# Mutating a minibinder against a Sel1 repeat protein

The target, a Sel1 repeat family protein from Sphingopyxis: MTTARPSIVALGVAALMMSGCDNLVERKSSDQSVSSAAGVDGASTFDIVPAERIALQQQARAGDGEAAYKLALFYGMAGGESGVAGDPRNLREEERWLRLSAKAGFEPGRHSLAVKIGPKDCPTARQMMTEIAEKSSDPQLSKNAQSWLKDDALCK

The starting binder, 89 residues long: MSRKEEQSEKFRNAVRAILRFLLEMTGKLAKEVKKEVLEILENEITEETYEEISRKIDEFLEKNKPYFNPFIKAAIKGTIKKYYERIES

At the outset, the binder's first helix lay against the target's helical L73 and M77, with binder R20 forming a salt bridge to target E94. Its fourth helix met a target loop at F46 and D47. All structures and binding effects here were predicted by computation, not measured in a laboratory.

## Y83R

We began in the binder's fourth helix, where Y83 had no consistent contact with the target. With arginine there, predicted binding was essentially unchanged. The mutant could not be placed reliably, and we kept the starting design.

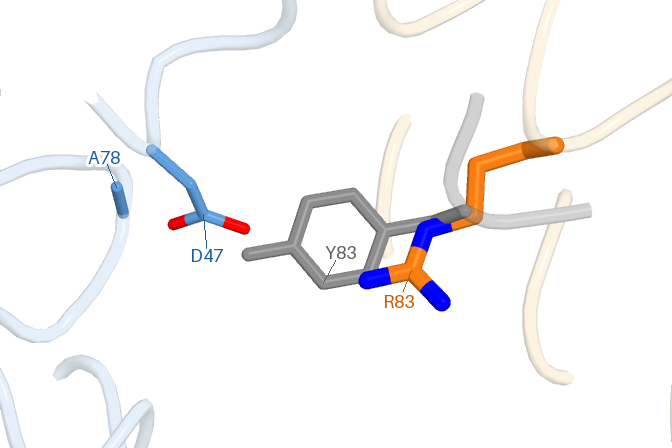
Y83R near target D47 and A78, with the old side chain gray, the new one orange and target residues blue, as in all close-ups. Dashes in these pictures mark polar contacts in a single prediction; the text follows the consensus of the predictions, so the two can differ.

## E24M

Binder E24, in the first helix, sat near the like charge of target E94. Its methionine mutant ranked about level with the start and was set aside. The pose was uncertain, but removing that possible repulsion was apparently not enough.

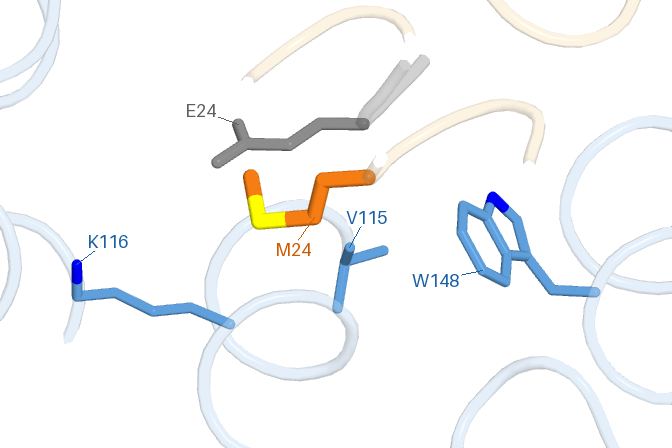
E24M with target V115, K116 and W148.

## N69K

In a binder loop, N69 rested against target S7 and hydrogen-bonded to its backbone. Lysine made a poorer predicted binder. No dependable pose emerged, though a long, charged side chain may have been a poor substitute for the short amide.

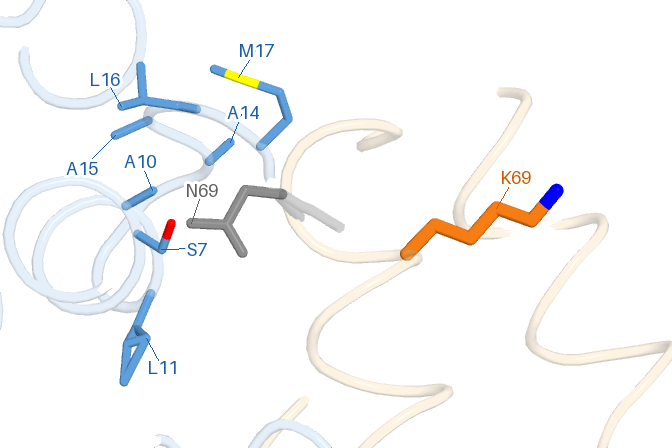
N69K laid onto the earlier pose, near target S7, A10 and L11.

## N13A, M25Q and N69R

In the binder's first helix, N13 had no regular partner and M25 leaned on target G12, while loop residue N69 held target S7. Mutating all three gave a predicted loss and an unresolved pose. Another long cation at 69 may have hurt, but the mutations were not separated.

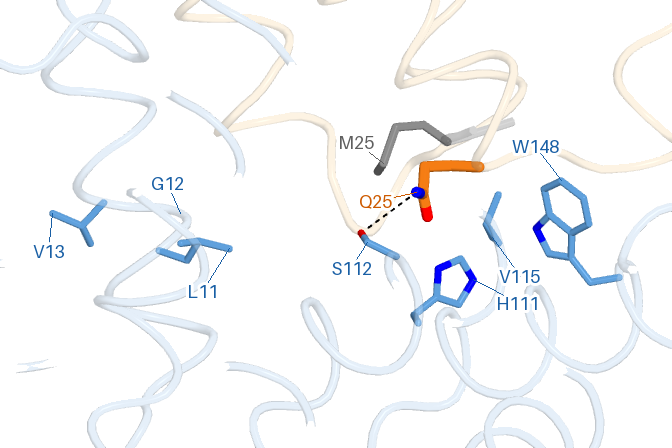
M25Q among target L11, G12, V115 and W148.

## L23F

L23, in the binder's first helix, had no lasting hold on the target. Phenylalanine left the ranking much the same and offered no trustworthy pose to interpret. The start remained the running best.

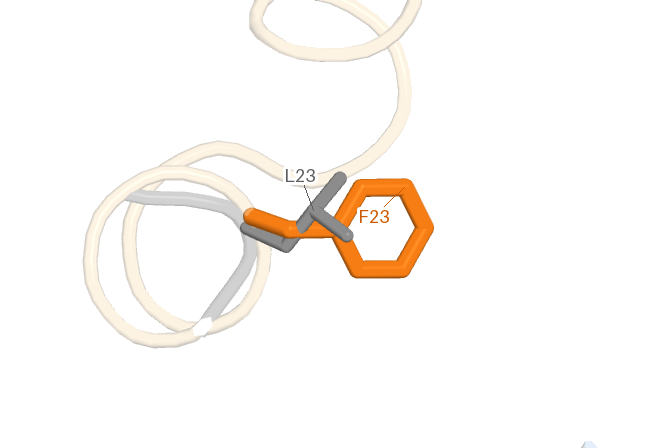
L23F laid onto the earlier pose, with no target residue near enough to draw.

## Y67N, P70R and F71Y

Binder Y67, in the third helix, grazed target A10 and N144. In the fourth, P70 had no steady partner and F71 brushed target L11. This mutant ranked lower, and without a credible pose the contacts could not tell us why.

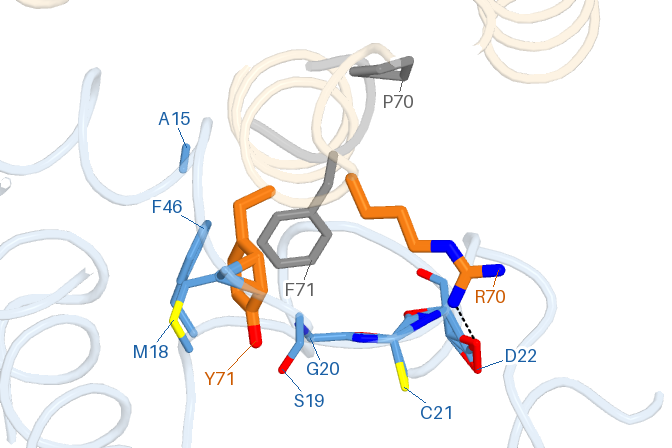
F71Y and P70R with target M18, S19, D22 and F46.

## A75G

A75, in the binder's fourth helix, packed against target F46. Glycine brought a predicted gain, and this mutant became the running best. The binder shifted, G75 formed a backbone hydrogen bond to target T45, and binder I76 now met F46. Glycine usually costs helix stability, but here losing the methyl group probably let the helix approach the target loop.

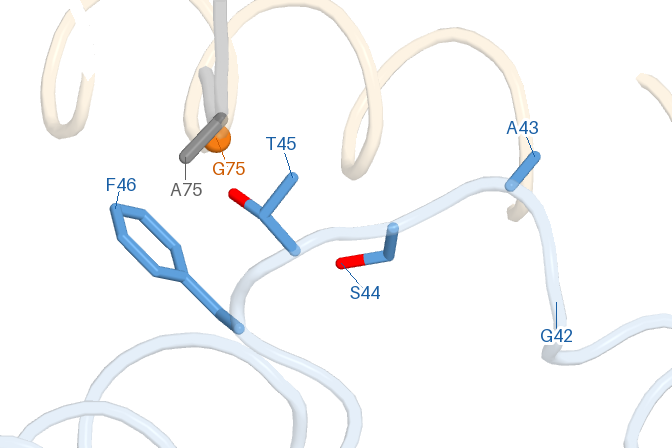
A75G beside target S44, T45 and F46.

## K10E, N13S and F21M

Along the binder's first helix, K10 skimmed target G83 and V84, N13 skimmed A85, and F21 packed on L73 and M77. The triple mutant was a poorer predicted binder, with no clear pose. Either the charge reversal or the lost aromatic ring could have contributed.

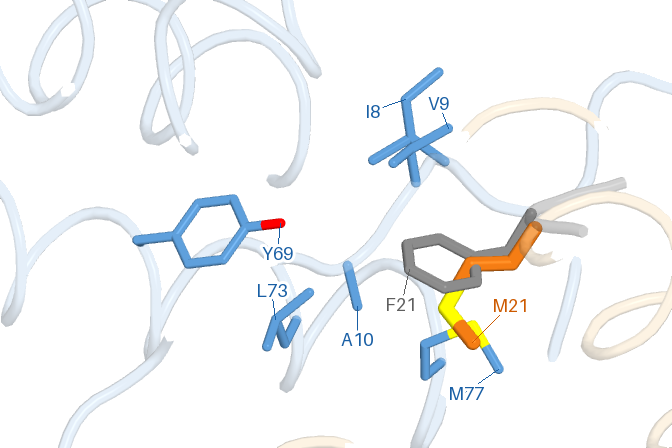
F21M near target Y69, L73 and M77.

## A14T

A14, also in the binder's first helix, only just reached target A85. With threonine, the design ranked far higher and became the running best. T14 itself lightly touched target M77, A78 and A85. As the pose moved, however, binder K10 hydrogen-bonded to the backbone of target S82 and packed on G83, while binder N13 settled against A85. The slightly larger side chain may have helped seat this whole stretch of helix.

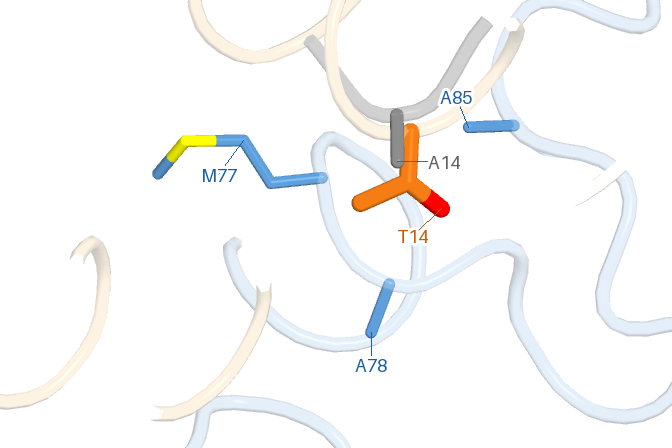
A14T with target M77, A78 and A85.

## T14A, F71K and G75A

This mutant restored both alanines and put lysine at binder F71, which by now packed on target F46, K70 and L73. T14 had lightly touched target M77, A78 and A85, and G75 the S44–F46 loop. The predicted loss was large.

A14 grazed only target A85, K71 found no stable partner, and A75 pressed on target T45 and F46. In the shifted pose, binder K28 paired with target D151, but binder K10 lost S82 and G83, and binder T79 lost A78. Undoing two gains could explain much of this, so the cost of F71K alone remained unknown.

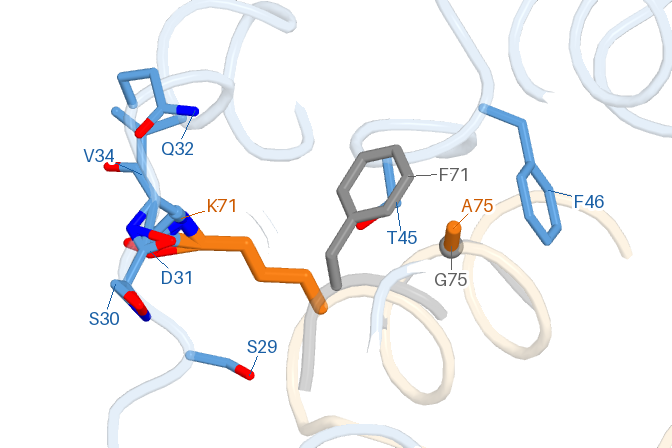
F71K and G75A near target T45 and F46, with the old binder laid onto the new pose.

## T79L

In the binder's fourth helix, T79 hydrogen-bonded to the backbone of target F46 and packed on A78. The leucine mutant ranked lower. L79 contacted target F46, M77 and A78, but had no hydroxyl for the hydrogen bond. The binder moved and gained contacts elsewhere, yet its K10 left target S82 and G83, and its F71 left F46. Extra hydrophobic bulk seemingly could not replace a small polar anchor.

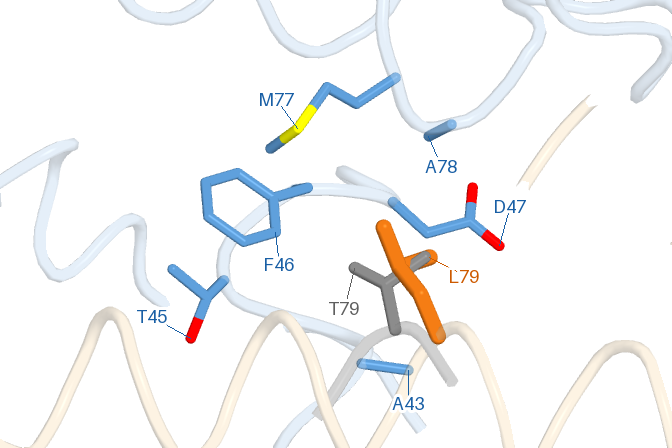
T79L among target F46, M77 and A78.

## G27L, P66E and P70R

Neither G27, in a binder loop, nor P70, in the fourth helix, consistently touched the target, while P66, in the third, rested on target Q140. Together these mutations made a better predicted binder, our new running best.

With the pose adjusted, L27 packed on target S147 and W148, E66 still met Q140, and R70 had no steady partner. Leucine against tryptophan offered a plausible hydrophobic explanation, although no mutant isolated it.

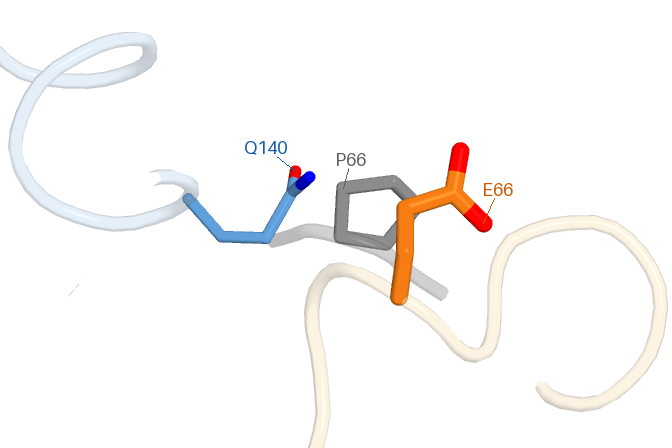
P66E beside target Q140.

## K10V, Y67S and F71Y

Binder K10 hydrogen-bonded to the backbone of target S82 and packed on G83 and V84. Binder Y67 brushed target Q140 and N144, and F71 lay against F46 and K70. Predicted binding fell sharply for this mutant, which had no reliable pose. Valine cannot reproduce lysine's reach or side-chain hydrogen bond, but the other mutations may have mattered too.

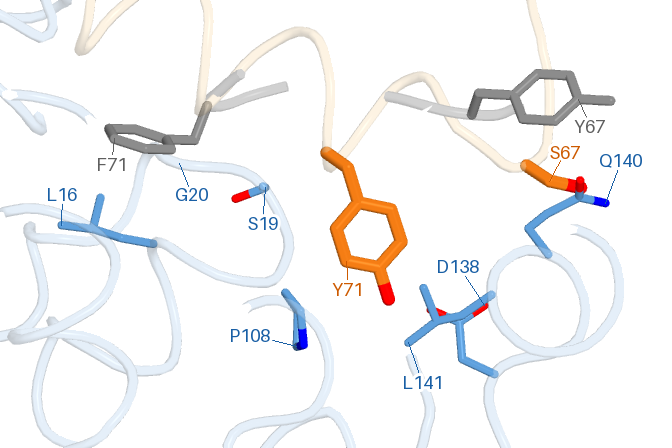
F71Y and Y67S laid onto the earlier pose, with target L16, S19, Q140 and L141.

## T79L in the new background

Binder T79 still bonded to the backbone of target F46 and rested on A78. This time leucine made a far poorer predicted binder. The pose was undetermined, but losses in both backgrounds supported a need for threonine's hydroxyl, its compact size, or both.

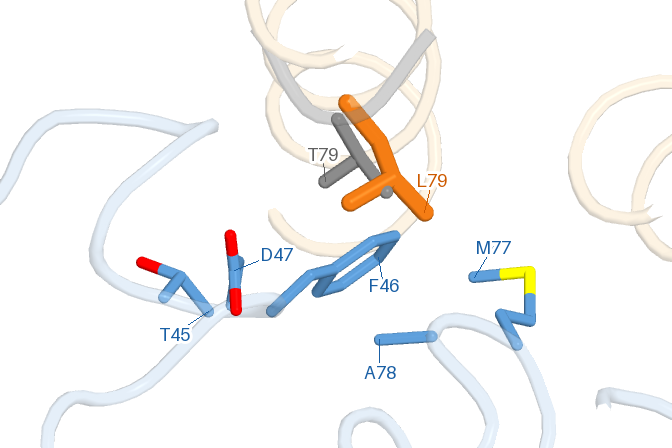
T79L with target T45, F46, D47 and A78.

## I18F

I18, in the binder's first helix, packed against target M77. With phenylalanine, the design ranked far lower. F18 reached target F46 as well as M77, and binder I72 and I76 picked up L73 and M77 respectively. Yet the shift pulled binder K10 off target S82, G83 and V84. The ring was probably too bulky to preserve the earlier seating.

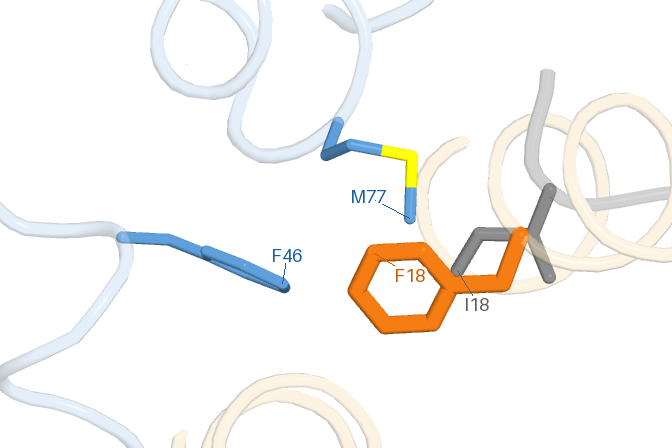
I18F with target F46 and M77.

## What the target wants from a binder

The best design carried A14T, G27L, P66E, P70R and A75G. It was a far better predicted binder than the start, with a confidently modelled interface.

Its sequence: MSRKEEQSEKFRNTVRAILRFLLEMTLKLAKEVKKEVLEILENEITEETYEEISRKIDEFLEKNKEYFNRFIKAGIKGTIKKYYERIES

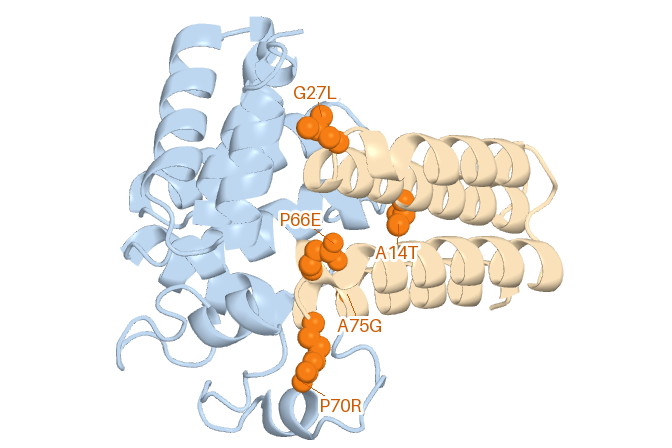
The final complex, with the target pale blue, the binder pale orange and side chains that differ from the start as orange spheres.

The predictions favored a close-fitting hydrophobic center. Binder A17, I18 and F21 covered target M77, while binder F71, I72 and I76 gathered around target F46. Leucine at binder 27 extended the packing to target W148, though its own contribution was untested.

Small residues had the clearest support: glycine at binder 75, and threonines at 14 and 79, which hydrogen-bonded to the backbones of target M77 and F46 respectively. Around them, long or charged binder side chains supplied polar links: K10 to the backbone of target S82, R20 to E94, E24 to K116, and K82 and R86 to D47.

The predictions argued against an aromatic ring at binder 18, leucine at 79 and, in the starting pose, lysine at 69. Added bulk could win local contacts and still rank lower, as it did when the binder's K10 was displaced from the target's S82–V84 loop.